Target, the transcription antitermination protein NusB from Piscirickettsiaceae: MNLSDFKPGEGTEVPEEEKSVSVRTQTRRVALQALYQWQVNHSETVDIIKQFSEEGRLVDTDVALFQEIVNEVANHAADLDELYAPFLDRAVARIDPVEKNIMRMGVFELQNKLEIPYRVVINESVELAKRFGAEDSHKYINGILDKAAEGLRSLEKTQTD

Starting nanobody (VHH): EVQLVESGGGLVQPGGSLRLSCAASDYSFSLAQLGWYRQAPGKGREFVAAITTFGITFYADSVKGRFTISRDNSKNTVYLQMNSLRAEDTAVYYCAANSVYAPGDPYWGQGTQVTVSS

Predicted starting complex, target first:
Amino acid sequence: MNLSDFKPGEGTEVPEEEKSVSVRTQTRRVALQALYQWQVNHSETVDIIKQFSEEGRLVDTDVALFQEIVNEVANHAADLDELYAPFLDRAVARIDPVEKNIMRMGVFELQNKLEIPYRVVINESVELAKRFGAEDSHKYINGILDKAAEGLRSLEKTQTD
Amino acid sequence: EVQLVESGGGLVQPGGSLRLSCAASDYSFSLAQLGWYRQAPGKGREFVAAITTFGITFYADSVKGRFTISRDNSKNTVYLQMNSLRAEDTAVYYCAANSVYAPGDPYWGQGTQVTVSS
């Protein structure tokens, strides 16, 4: 399944394939859908967040985290693209919107959510790619974020008891 | 070559304040996570404070409420405002920045001495 199976603004529910998925995982899934709509429709994030709330799409999510991801990724998209771009095999412009926004969310969390282990960030990004991305894109994303995390999370290596 | 240079250390009485600065050459801080660490004589290096790319801050419990980390990307500089200093804050203070454009270890400054003594 990929985001092309979901119509922006239609209120289509994301399939619930795993009944016990964490609130944070569900929040990332819904945030990716919002970011895809933001990118392809050129909508304001405030309007997308309002729409998702009114359509009941945020019920099983961490709403504060959802709003943070959507707003920060959209407002800083170019800066976030600079964080993973060194590890790409092509220009950022040639990356499909789904994979682009997955990588933006991943590097956002690597840089700004230091309480989340970097392996969790990478694993959740790979799961987004498996769920919404093109076939085999999850391997590409895994490789890129793994390389990015070596630098982006290098400071946490200096925290010892 | 990347160089991080700390300044602002010195001798201060308990309860006093100091402001540390760290500027980089040949490396832009604008997308980096930045941090301050310290090392007292005979001890390992310990975390003091960090500030993320988007301005989210983290502090060691021992300095919360007394120290404030901030950044000024236009000056390529990170700061540590240290208030209500105590003798146990005596250490060499190091700034650090993560490696944004390549896998690798963080960049470190040479350190600046802070001494809190009556």
């Amino acid at each position: 399944m990929n985001l092309s199976d979901f119509k922006p603004g239609e209120g289509t529910e994301v399939p619930e394939e795993e009944k016990s998925v964490s609130v944070r995982t569900q929040t990332r899934r819904v945030a990716l859908q919002a970011l895809y709509q933001w990118q392809v429709n050129h909508s304001e994030t405030v309007d997308i967040i309002k729409q998702f709330s009114e359509e009941g799409r945020l019920v099983d999510t961490d709403v504060a985290l959802f709003q943070e991801i959507v707003n920060e990724v959209a407002n800083h998209a170019a800066d976030l693209d600079e964080l993973y771009a060194p590890f790409l095999d092509r220009a950022v412009a040639r990356i499909d919107p789904v994979e682009k926004n997955i990588m933006r969310m991943g590097v956002f969390e690597l840089q700004n959510k230091l309480e989340i282990p970097y392996r969790v960030v990478i694993n959740e990004s790979v799961e987004l790619a498996k769920r919404f991305g093109a076939e085999d894109s999850h391997k590409y994303i895994n490789g890129i974020l793994d390389k990015a995390a070596e630098g982006l999370r290098s400071l946490e290596k200096t925290q010892t008891d | 070559e990347v160089q991080l240079v700390e300044s602002g250390g010195g001798l201060v009485q308990p309860g006093g304040s100091l402001r540390l600065s760290c500027a980089a050459s040949d490396y832009s801080f604008s997308l980096a996570q930045l941090g301050w660490y310290r090392q007292a004589p005979g001890k390992g290096r310990e975390f003091v404070a960090a500030i993320t790319t988007f301005g989210i801050t983290f502090y060691a419990d021992s300095v919360k409420g007394r120290f404030t980390i901030s950044r000024d990307n236009s000056k390529n500089t990170v700061y540590l405002q240290m208030n209500s200093l105590r003798a146990e804050d005596t250490a060499v203070y190091y700034c650090a920045a993560n490696s944004v454009y390549a896998p690798g270890d963080p960049y470190w400054g040479q350190g600046t001495q802070v001494t809190v003594s009556s």

The site was mostly helical. The binder's CDR1 lay against target D79, E82, L83 and Q111, CDR2 sat around target F108, N112 and L114, and CDR3 reached target L83, F87 and the stretch from E150 to T158. Numbering is sequential along each chain and follows no antibody scheme.

All structures and outcomes here were computed rather than measured, with each design judged at its predicted interface. Each variant was made from, and compared with, the best design so far, called the template.

## Y101Q

Y101Q, in CDR3, was predicted to be strongly damaging. The tyrosine had only grazed target E82, P86 and F87, yet with glutamine the binder could not be placed confidently. Such light contacts do not explain the loss, though the ring may have supported the loop's shape.

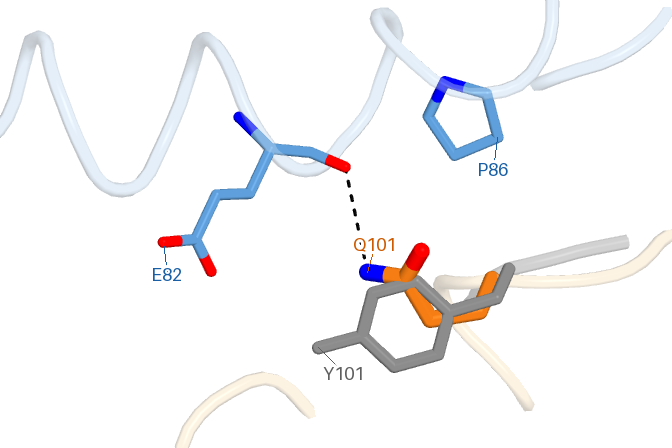
Y101Q beside target E82 and P86, with the old side chain gray, the new one orange and target residues blue. Dashes in these pictures mark polar contacts in a single prediction; a bond that most other predictions lack is treated as absent in the text.

## F54L+S99T

Together, F54L in CDR2 and S99T in CDR3 were predicted to be advantageous, and this variant became the template. Binder F54 had rested against target H76, L80, F108 and N112. The smaller leucine met E72, F108 and N112, without the earlier backbone hydrogen bond to N112. Binder T99 formed a backbone-to-backbone hydrogen bond with target G151, which serine had only brushed.

The pose also shifted: binder V100 reached target F87, and binder N98 traded a hydrogen bond to the target's L152 backbone for one to S154. This comparison alone could not divide the credit between the swaps.

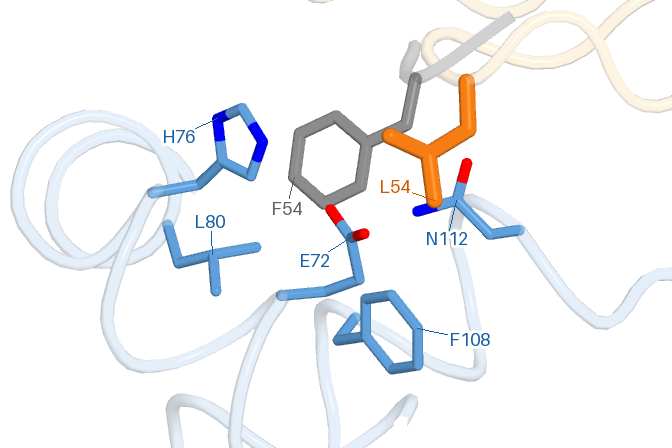
F54L among target E72, H76, L80, F108 and N112.

## D105Y

The CDR3 swap D105Y was predicted to be severely damaging. Aspartate had made only glancing contact with target S154 and L155, and the variant had no reliable pose. The lost charge or the bulky ring may have disturbed the loop, but the contacts do not settle this.

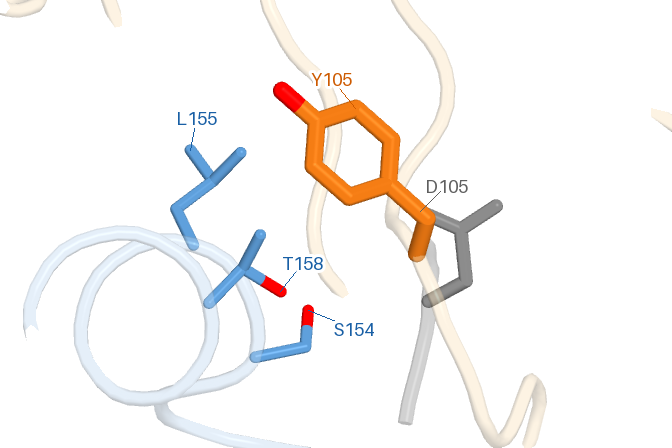
D105Y near target S154, L155 and T158.

## F58R

In CDR2, F58R was predicted to be highly damaging. Phenylalanine had leaned on target L114, whereas arginine left the binder's placement uncertain. A flexible, charged side chain was probably a poor substitute for an aromatic ring against that leucine.

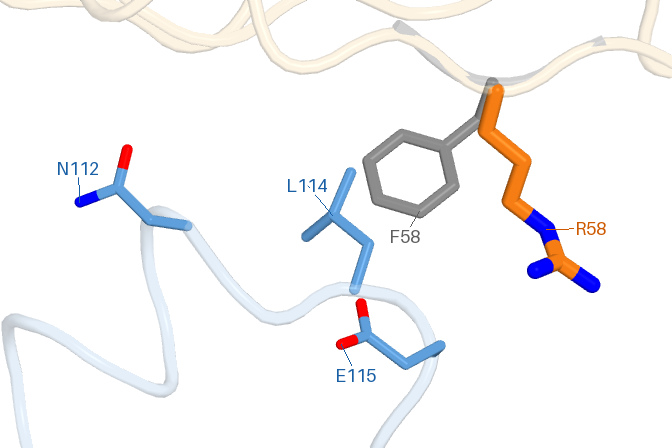
F58R, laid onto the template's pose, with target N112, L114 and E115.

## G104Y

G104Y, in CDR3, was predicted to be strongly damaging. The glycine backbone had hydrogen-bonded to the backbone of target E150, and no dependable complex emerged with tyrosine. Glycine permits tight turns and close backbone approaches, either of which this bond may have required.

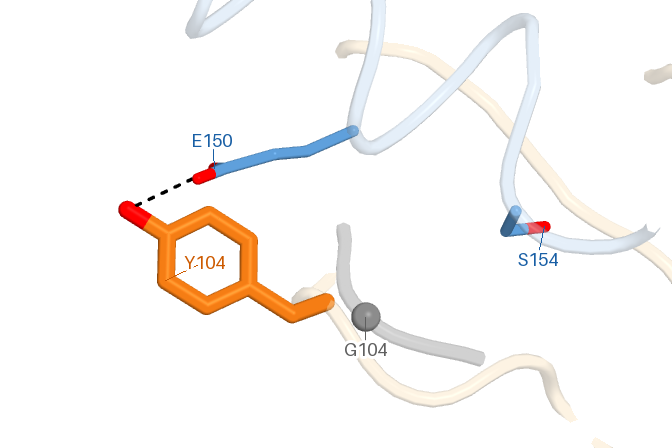
G104Y next to target E150 and S154.

## V100I

The CDR3 swap V100I was predicted to be advantageous and was carried forward. Valine had nestled among target L83, F87, A148 and L152. Isoleucine kept those contacts and added P86, suggesting that its extra carbon filled this hydrophobic patch more completely.

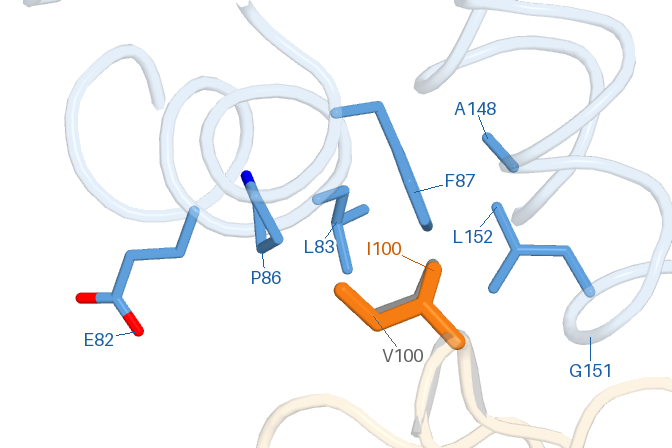
V100I with target E82, L83, P86, F87, A148, G151 and L152.

## T99S

T99S, which restored the starting CDR3 residue, was predicted to be severely damaging. Serine kept the backbone bond to target G151 and even packed against that residue. Elsewhere, binder I100 lost target P86, binder N98 switched from target S154 back to L152, and binder Q33 lost its bond to the target's Q111 backbone. A new bond from binder Y101 to target E82 did not compensate. This reversal isolated the value of threonine, whose branched side chain may have steadied the loop.

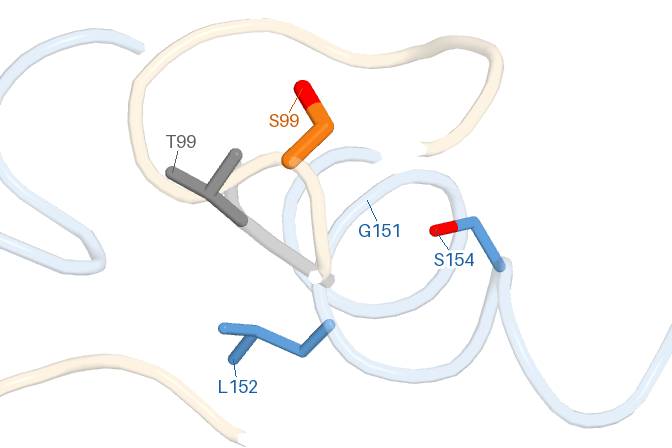
T99S beside target G151, L152 and S154.

## N98A

N98A, in CDR3, was predicted to be tolerated, with no clear change, so the template stayed. Asparagine's hydrogen bond to target S154 gave way to alanine packing against L155. Binder A96 and P106 gained contacts nearby, while binder L31 and Q33 lost some. The new packing may have offset the losses.

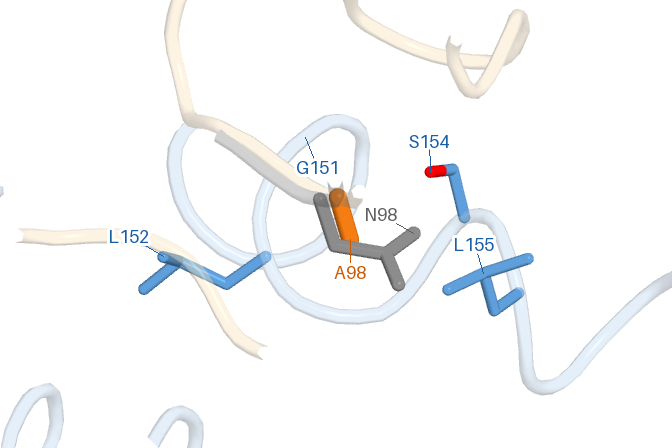
N98A with target G151, L152, S154 and L155.

## L54R+I100S

The pair L54R+I100S, spanning CDR2 and CDR3, was predicted to be highly damaging. Binder L54 had contacted target E72, H76, F108 and N112, and binder I100 had covered the patch around target L83 and F87. The variant could not be positioned reliably. Both swaps replaced hydrophobic packing residues with polar ones, so either or both could have been responsible.

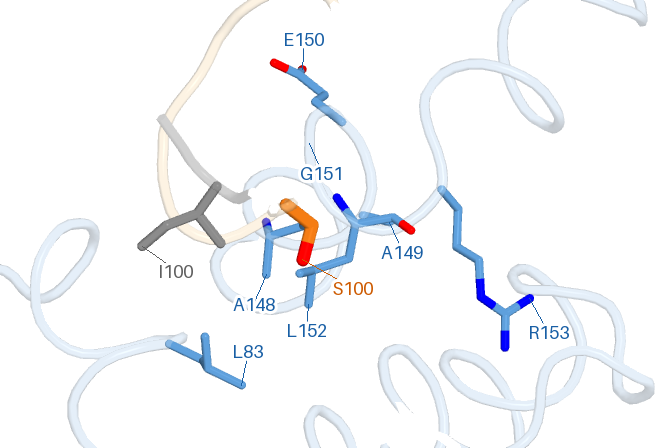
I100S, laid onto the template's pose, with target L83 and A148 through R153.

## G104S

In CDR3, G104S was predicted to be strongly damaging. Glycine had supplied the backbone bond to target E150, and serine, like tyrosine, yielded no trustworthy pose. That even a small side chain failed suggests a need for glycine's backbone freedom or its minimal size.

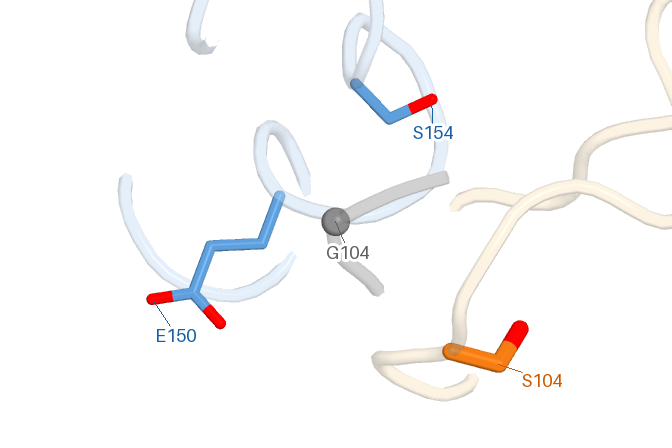
G104S, laid onto the template's pose, beside target E150 and S154.

## Q33T

The CDR1 swap Q33T was predicted to be damaging. Threonine preserved the hydrogen bond to the backbone of target Q111 but lost glutamine's packing against that residue, and binder L31 lost contact with target E82. The shorter side chain probably lacked the reach to both bond and pack.

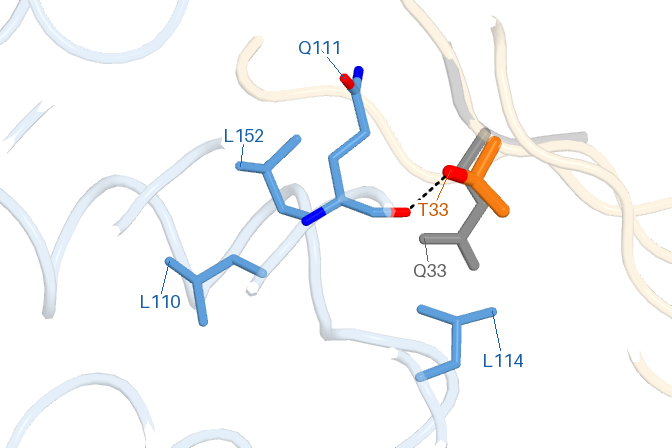
Q33T among target L110, Q111, L114 and L152.

## F58Y

F58Y, in CDR2, was predicted to be advantageous and joined the template. Tyrosine retained the ring's contact with target L114, extended the packing to E115, and hydrogen-bonded to E115 and the L114 backbone. Binder L54 also gained a backbone bond to target N112. Unlike arginine, tyrosine apparently supplied a polar group without giving up the aromatic fit.

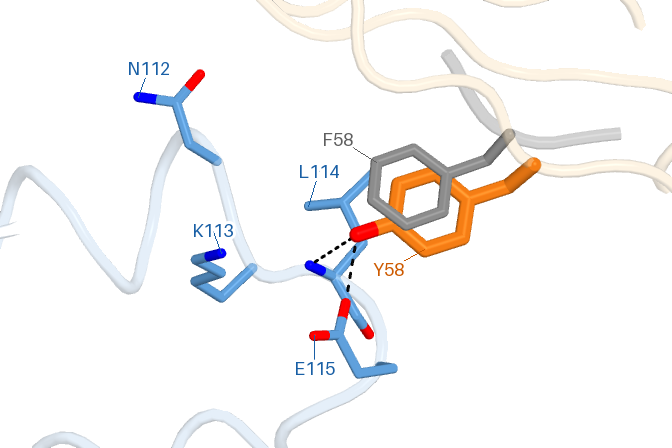
F58Y against target N112, K113, L114 and E115.

## A102R

A102R, in CDR3, was predicted to be damaging. Alanine had skimmed target E150, G151 and S154, and arginine skimmed only G151. The larger changes were in CDR1: binder L31 lost target D79, E82 and Q111, while binder F29 settled against target D79, L80 and L83. The local contacts do not explain that rearrangement.

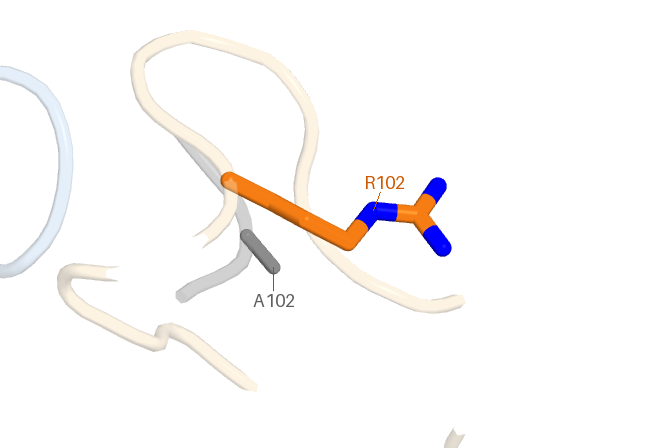
A102R, with no target residue close enough to be drawn.

## T99N

The CDR3 swap T99N was predicted to be damaging. The backbone bond to target G151 survived, but binder T53 lost its hold on target Q111, and binder N98 left target S154 for Q111 and L152. As with serine, the changes fell on other residues, consistent with threonine's branching near the backbone helping to set the pose.

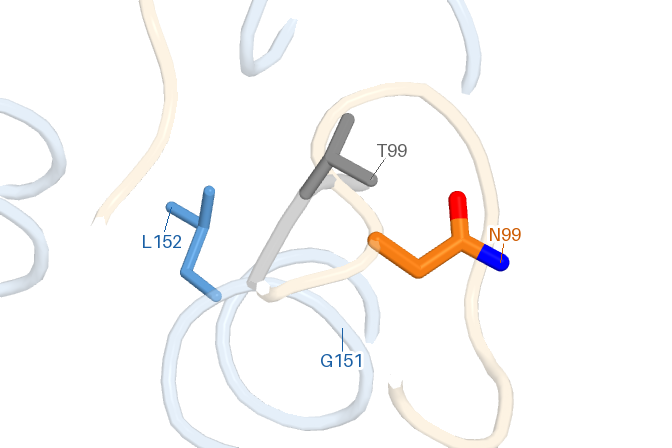
T99N next to target G151 and L152.

## T53A+D105E

Combining T53A in CDR2 with D105E in CDR3 was predicted to be tolerated but neutral, and neither was kept. Alanine still packed against target Q111 but lacked threonine's hydrogen bonds to Q111 and N112, while binder I56 gained contact with target N112. Glutamate, like aspartate, only brushed target S154. Keeping an acid at binder position 105 may have avoided the trouble seen with tyrosine, although the swaps could also have offset each other.

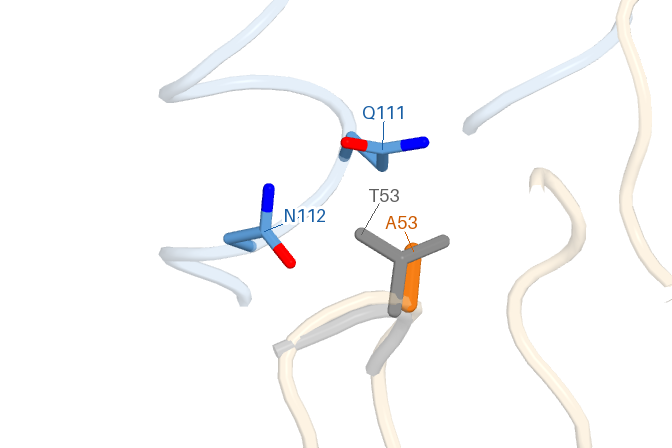
T53A, with the old binder laid onto the new pose, beside target Q111 and N112.

## The final design and the target's preferences

The best design carried F54L+F58Y+S99T+V100I. These swaps together were predicted to be strongly advantageous over the start, and the interface was modelled with confidence.

Final sequence: EVQLVESGGGLVQPGGSLRLSCAASDYSFSLAQLGWYRQAPGKGREFVAAITTLGITYYADSVKGRFTISRDNSKNTVYLQMNSLRAEDTAVYYCAANTIYAPGDPYWGQGTQVTVSS

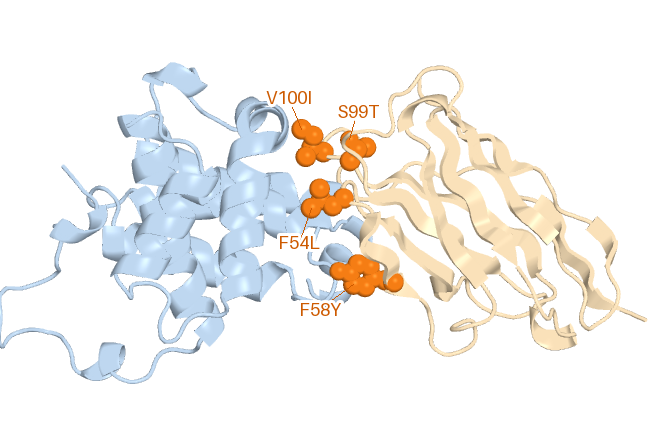
The whole final complex, with the target pale blue, the binder pale orange and side chains that differ from the start as orange spheres.

The predictions favored hydrophobic packing bordered by hydrogen bonds, many to the target's backbone. In CDR3, that meant isoleucine at 100 against target L83, P86, F87 and L152, with threonine at 99 and glycine at 104 pairing backbones with target G151 and E150. In CDR2, it meant tyrosine at 58, offering a ring and a hydroxyl to target L114 and E115. Leucine at binder 54 fitted beside target F108, though it was never tested alone. In CDR1, the long polar side chain of Q33 was preferred beside target Q111.

The side-chain hydrogen bonds of binder T53 and N98 appeared replaceable. The predictions disfavored adding a side chain at binder 104, serine or asparagine at 99, threonine at 33, arginine at 58, and making 54 and 100 polar together. Light contact did not make a position free to change: binder Y101 and A102 were better left alone, and 105 fared better acidic than aromatic.